Reshaping a nanobody against a cold shock domain

The target, from a cold shock domain-containing protein: MKGTVKFFNEMKGFGFIAAEDGKEYFVHQSDLEEGLRLSEDDTVVFDVEEGDRGPKATNVKKDDSAE

The starting nanobody: QVQLVESGGGSVQAGGSLRLSCAASGNTLSGMILGWFRQAPGKEREGVAALITSSGSTYYADSVKGRFTVSLDNAKNTVYLQMNSLKPEDTALYYCAAGRYYPRSGLFYSEVYDYWGQGTQVTVSA

The site is a face of the target's beta strands that exposes F7, F14, F16 and F26. Around them lie K6, E24, Y25, H28, P55 and K56, with K12, R53 and G54 in loops. Both chains are numbered sequentially, without an antibody numbering scheme. All structures and binding outcomes here come from computer prediction rather than laboratory measurement.

The nanobody meets this face with CDR3, its third hypervariable loop. Binder residues Y102, P103, Y109 and V112 rest on the target's phenylalanines, while E111 and D114 form salt bridges with target R53 and K12, respectively. Each step applies several binder swaps to the current lead, the best design so far, which is initially the starting sequence.

The first step is P103R/Y109H/D114E. P103 rests on target F16 and E24, and D114 pairs with target K12. Y109 lies against target F26 and R53 and hydrogen bonds to the backbone of G54. Predicted affinity is lower, and the variant has no reliable bound pose. Histidine may be too short to reach the backbone as tyrosine does, though any of the swaps could contribute.

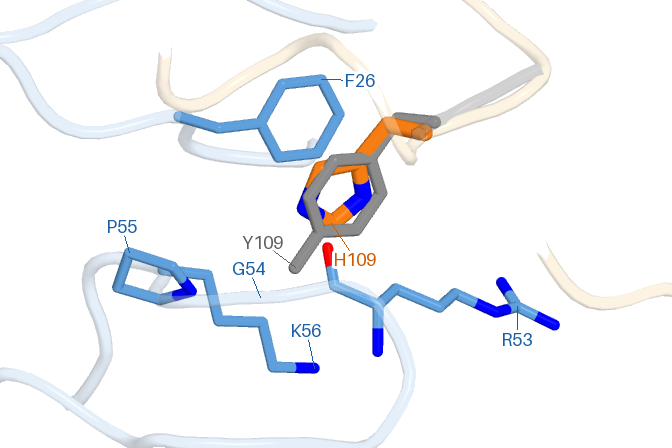
Y109H near target F26, R53 and G54, with the old side chain gray, the new one orange and target residues blue. Here and below, any dashes link polar atoms that lie close in one sampled model; the text goes by what most predictions agree on, which may be fewer bonds.

In G106F/F108R/Y109Q, the same tyrosine changes along with G106, which grazes target F16 and F26, and F108, which leans on target R53. The variant ranks lower and cannot be placed with confidence. An arginine at 108 would plausibly repel R53, whereas an aromatic ring can lie comfortably against its positive charge.

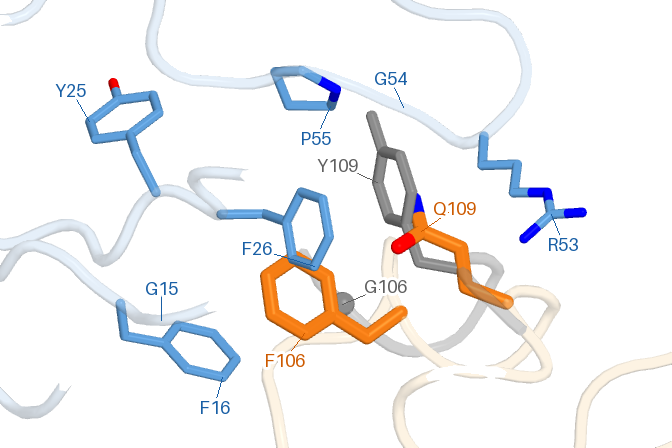
Y109Q and G106F beside target F16, F26 and R53.

Y102V/P103Y/Y109N alters the ring that covers target F7, F14 and F16, the proline on target F16 and E24, and the ring on target F26. The combination is computed to be unfavorable. Its pose is uncertain, but valine and asparagine probably cover less of this aromatic surface than the tyrosines do.

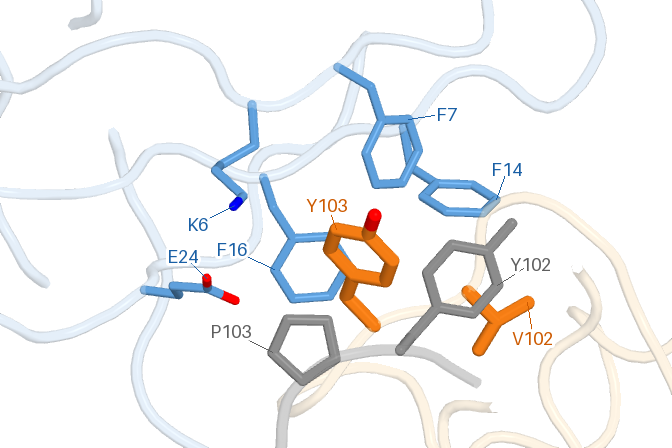
P103Y and Y102V with target F7, F14, F16 and E24.

Next comes S105V/F108E/Y109I. S105 hydrogen bonds to the target backbone at E24 and F26, while F108 and Y109 both contact target R53. Predicted affinity falls, and no dependable pose emerges. Glutamate could in principle pair with R53, but any such gain seems insufficient to offset two lost rings and a branched residue at 105.

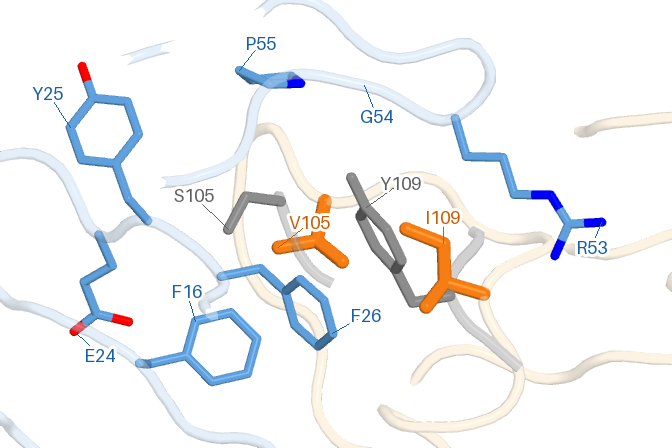
Y109I and S105V among target E24, F26 and R53.

R100H/S105T/Y113K changes that backbone-bonded serine together with R100, which has no lasting target contact, and Y113, which only brushes target K12. This design ranks lower, with its placement unresolved. Threonine keeps the hydroxyl, so its extra methyl may crowd the site, or the other swaps may disturb the loop.

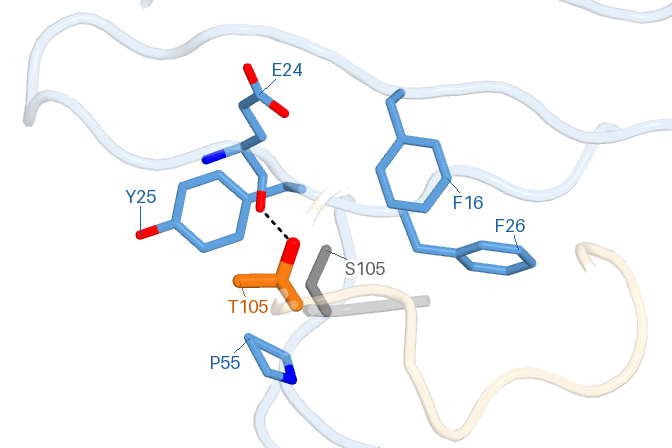
S105T near target F16, E24, Y25 and F26.

Y102F/G106Y/Y109H replaces both tyrosines that rest on the target's phenylalanines, plus the glycine near target F16 and F26. The set is predicted to be damaging and gives no trustworthy pose. Y102F removes only a hydroxyl, so the added bulk at 106 and shorter reach at 109 are likelier causes.

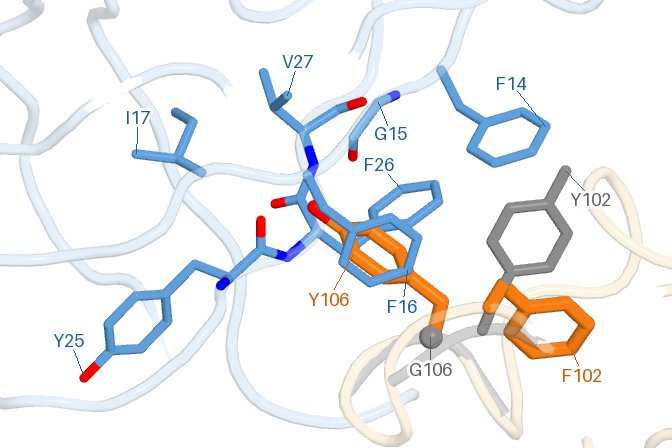
Y102F and G106Y laid onto the earlier design's pose, with target F14, F16 and F26.

With S105E/Y109N/D114E, the residues changed all make polar links to the target: S105 to the E24 and F26 backbone, Y109 to the G54 backbone, and D114 to K12. Predicted affinity is lower. The new contacts are uncertain, but glutamate at 105 would bring both bulk and a like charge close to target E24.

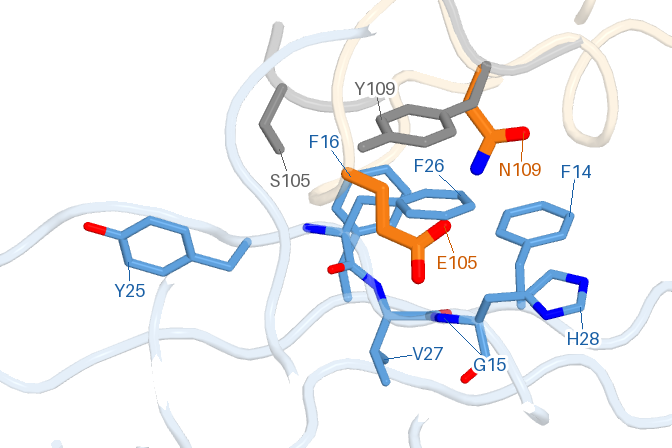
S105E and Y109N overlaid on the earlier pose, near target F16, Y25 and F26.

T53S/R104L/Y109R changes binder T53 in CDR2 and R104, neither in steady contact, and the tyrosine against target F26 and R53. It ranks lower and lacks a convincing pose. A positive charge at 109, next to target R53, is a reasonable suspect.

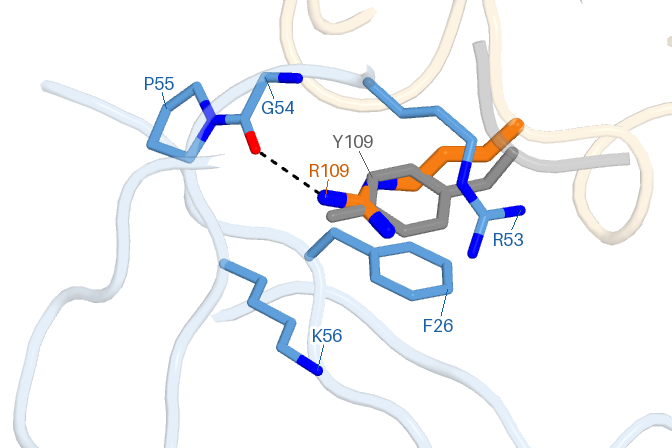
Y109R beside target F26, R53 and K56.

Y102W/S105R/Y113P acts on the ring over target F7, F14 and F16, the backbone-bonded serine, and the tyrosine near target K12. It is computed to be unfavorable, so the starting design remains the current lead. No pose is secure enough to show why, although arginine may not fit at 105 and proline may distort the loop.

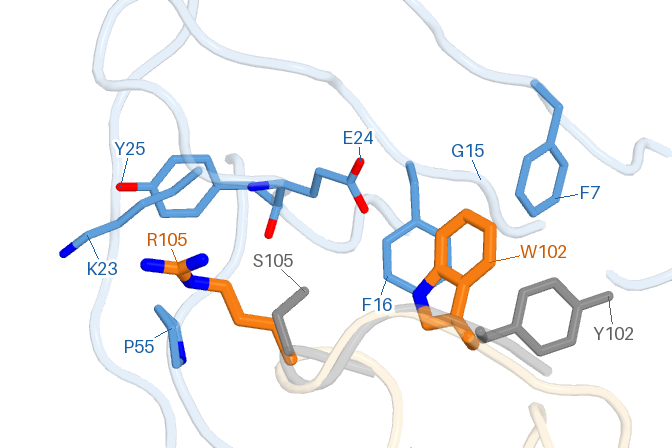
S105R and Y102W placed on the earlier pose, with target F7, F16 and E24.

P103S/S105A/S110E replaces the proline on target F16 and E24, the serine bonded to the target backbone, and S110, which has no regular partner. Predicted affinity is much higher, and this design becomes the current lead. S103 keeps the F16 contact and hydrogen bonds to E24. A105 gives up the backbone bonds and settles against F16 and E24, while E110 makes no steady contact.

Elsewhere, Y102 gains a backbone hydrogen bond to target K6, E111 comes to rest on target F14 and F26, and V112 leaves F26. A more flexible residue at 103 and a small nonpolar one at 105 may let the loop seat better, but the credit belongs to the three swaps together.

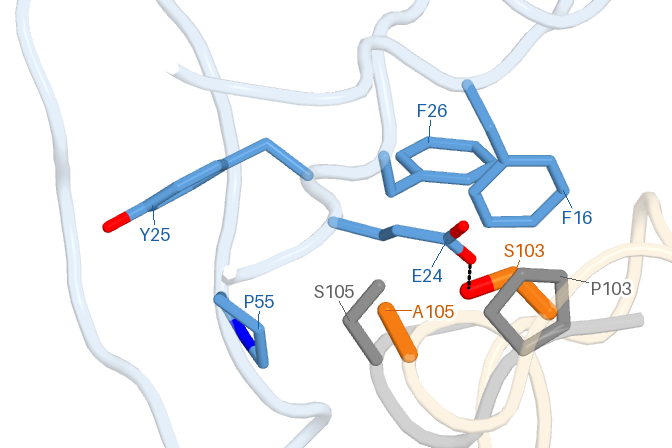
S105A and P103S with target F16, E24 and F26.

R104P/A105S/L107P restores serine where A105 touches target F16 and E24, and puts prolines at two positions without stable contacts. The variant ranks far lower. S105 touches E24 and bonds to its backbone, and P104 just grazes it. However, Y102 loses its packing against target F7, F14 and F16, while binder Y101 picks up F7. The prolines may force the loop into a shape that pulls Y102 off this patch.

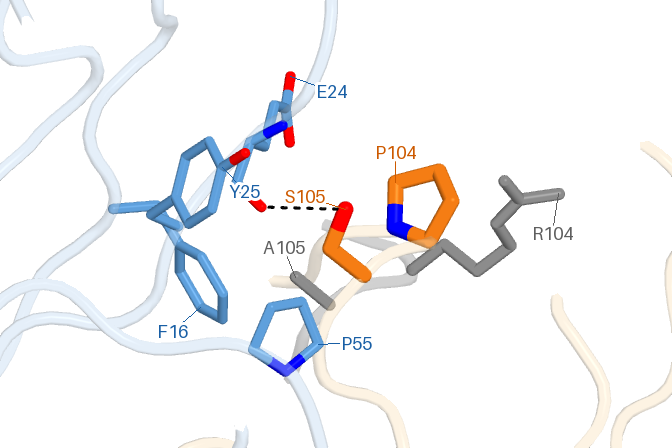
A105S and R104P near target F16, E24 and Y25.

G31N/Y102H/R104L changes Y102, which covers target F7, F14 and F16, along with binder G31 in CDR1 and R104, both without steady contacts. The swaps are predicted to be tolerated, ranking about level, and the current lead stays. H102 retains target F7, F16 and the backbone bond to K6, but not F14. A105 adds target Y25 and E111 adds target H28, while V112 loses F16. These gains and losses may roughly cancel.

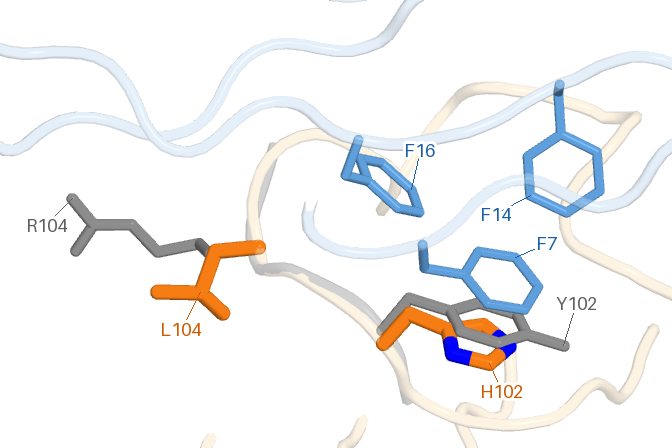
Y102H and R104L with target F7, F14 and F16.

A105V/F108H/Y109D alters the alanine on target F16 and E24 and both rings against target R53. Predicted affinity is far lower, with no reliable pose. Valine may overfill the space at 105, and aspartate offers little to cover target F26.

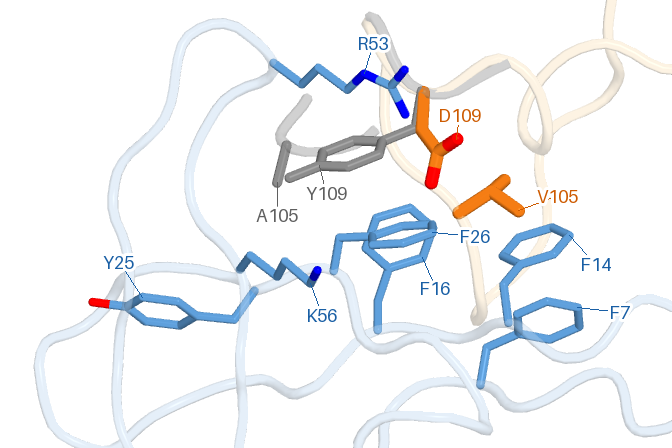
Y109D and A105V superimposed on the earlier pose, near target F16, F26 and R53.

I33L/Y102H/R104L again changes the tyrosine over target F7, F14 and F16 and the noncontacting R104, now with binder I33, a CDR1 residue with no steady target contact. This variant ranks higher and becomes the current lead. H102 holds target F7, F16 and the backbone bond to K6, A105 trades target E24 for Y25, and E111 gains target H28. Neither new leucine makes a lasting contact.

Since Y102H/R104L is about neutral alongside G31N, the difference lies in adding I33L or leaving G31 alone. The contacts do not clearly explain it, though an indirect effect of CDR1 on the seating of CDR3 is possible.

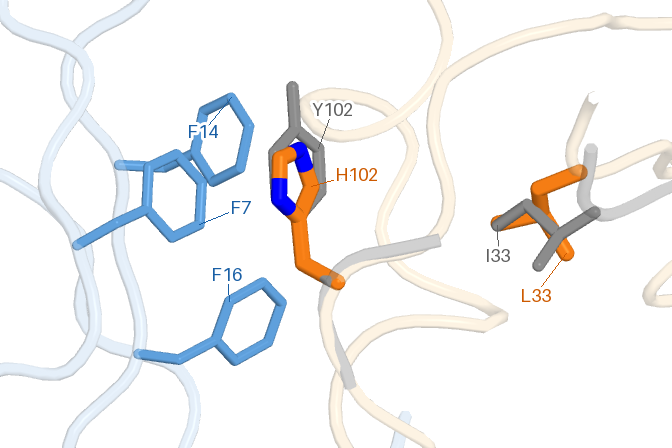
Y102H and I33L with target F7, F14 and F16.

H102Q/G106T/Y109V replaces the histidine on target F7 and F16, the glycine skimming F16, and the tyrosine on target F26, R53 and G54. It is predicted to be severely damaging, and its placement is uncertain. The loss of two flat rings, the G54 hydrogen bond and glycine's backbone freedom could all contribute.

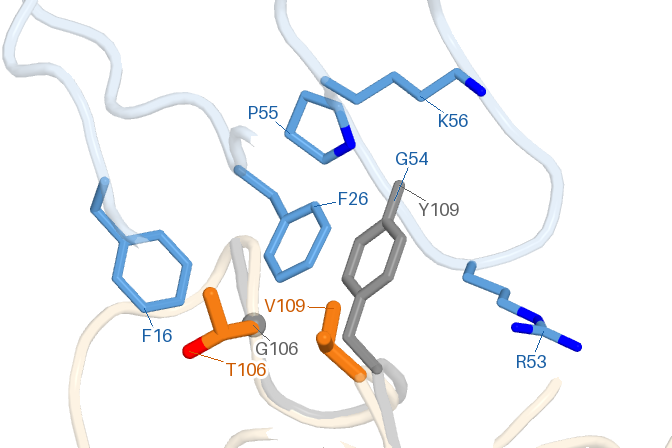
Y109V and G106T laid onto the earlier pose, with target F16, F26, R53 and G54.

Y109W/V112M/D114K changes the tyrosine bonded to target G54, the valine on target F14 and F16, and the aspartate paired with target K12. The result ranks far lower. W109 contacts target F26, R53 and K56, and bonds to the backbone of R53 instead of G54. M112 keeps valine's partners, but K114 scarcely reaches K12. E111 also loses its backbone bond to K12, and A105 loses target Y25 and P55. Replacing a salt bridge with like charges is a likely cost, and the larger residues may shift the loop.

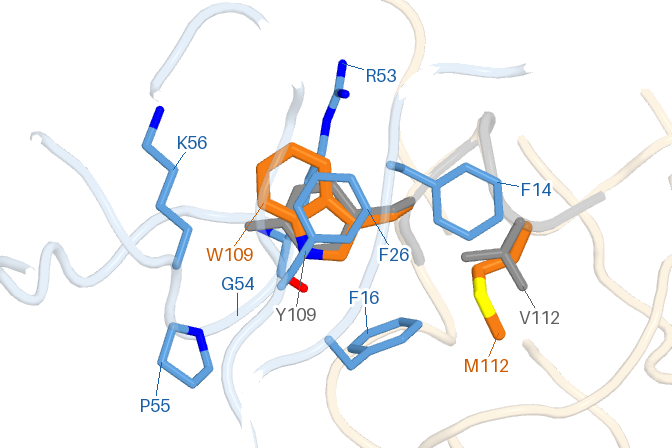
Y109W and V112M among target F14, F16, F26 and R53.

G106W/F108Q/V112Q involves the glycine near target F16, the ring on target R53, and the valine on target F14 and F16. It is computed to be strongly unfavorable and yields no dependable pose. Tryptophan may find no room at 106, and glutamine at 112 would put a polar amide on a nonpolar patch.

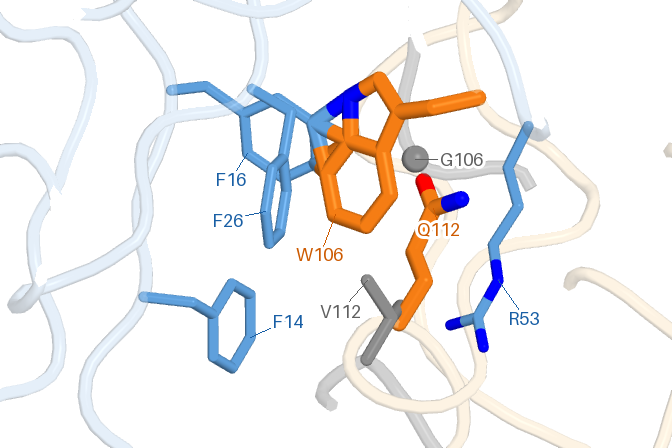
G106W and V112Q beside target F14, F16, F26 and R53.

In A105S/E111L/V112W, the outgoing alanine touches target F16, Y25 and P55, and the valine touches target F14 and F16. E111 lies across target F14, F26 and H28 and makes a backbone bond to K12. Predicted affinity is much lower, and the current lead stands. With the pose unresolved, crowding by tryptophan and the loss of glutamate's fit near H28 are only possible explanations.

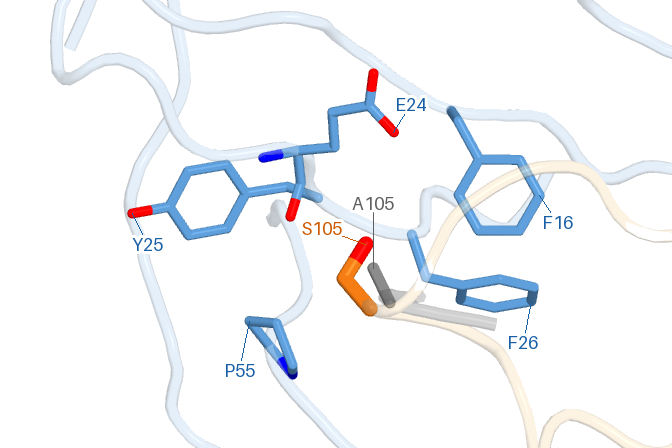
A105S overlaid on the earlier pose, near target F16, Y25 and P55.

The best design overall carries I33L/Y102H/P103S/R104L/S105A/S110E. Its predicted affinity is far higher than that of the start, and its interface is modelled with confidence. That interface also includes a salt bridge from binder framework residue E44 to target R53, and a backbone hydrogen bond from Y113 to target K12.

Its sequence is: QVQLVESGGGSVQAGGSLRLSCAASGNTLSGMLLGWFRQAPGKEREGVAALITSSGSTYYADSVKGRFTVSLDNAKNTVYLQMNSLKPEDTALYYCAAGRYHSLAGLFYEEVYDYWGQGTQVTVSA

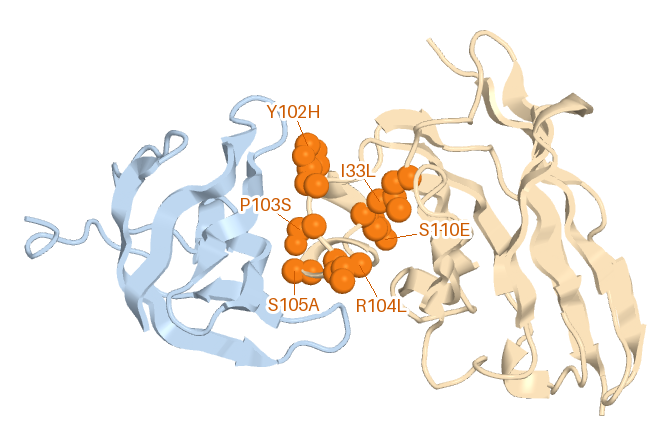
The final complex, with the target pale blue, the binder pale orange and side chains that differ from the start as orange spheres.

Against this target, the predictions favor a CDR3 that covers the exposed phenylalanines and makes polar links around their edge. They favor a ring at 102, histidine or tyrosine, over target F7 and F16, and compact valine at 112 on target F14 and F16. Small residues suit the stretch between: serine at 103 to bond with target E24, alanine at 105 against the strands, and glycine at 106. At the target's loops, they favor F108 and Y109 against R53, with the tyrosine also reaching F26 and G54, and D114 opposite K12. Glutamate at 111 spans target F14, F26 and H28.

The predictions argue against bulk at 105 or 106, new prolines in CDR3, and positive charges facing target K12 or R53. Every variant that replaces Y109 ranks lower, which makes it the clearest residue to keep. Because swaps always come in groups, these preferences are inferences from recurring patterns rather than the isolated effects of single residues.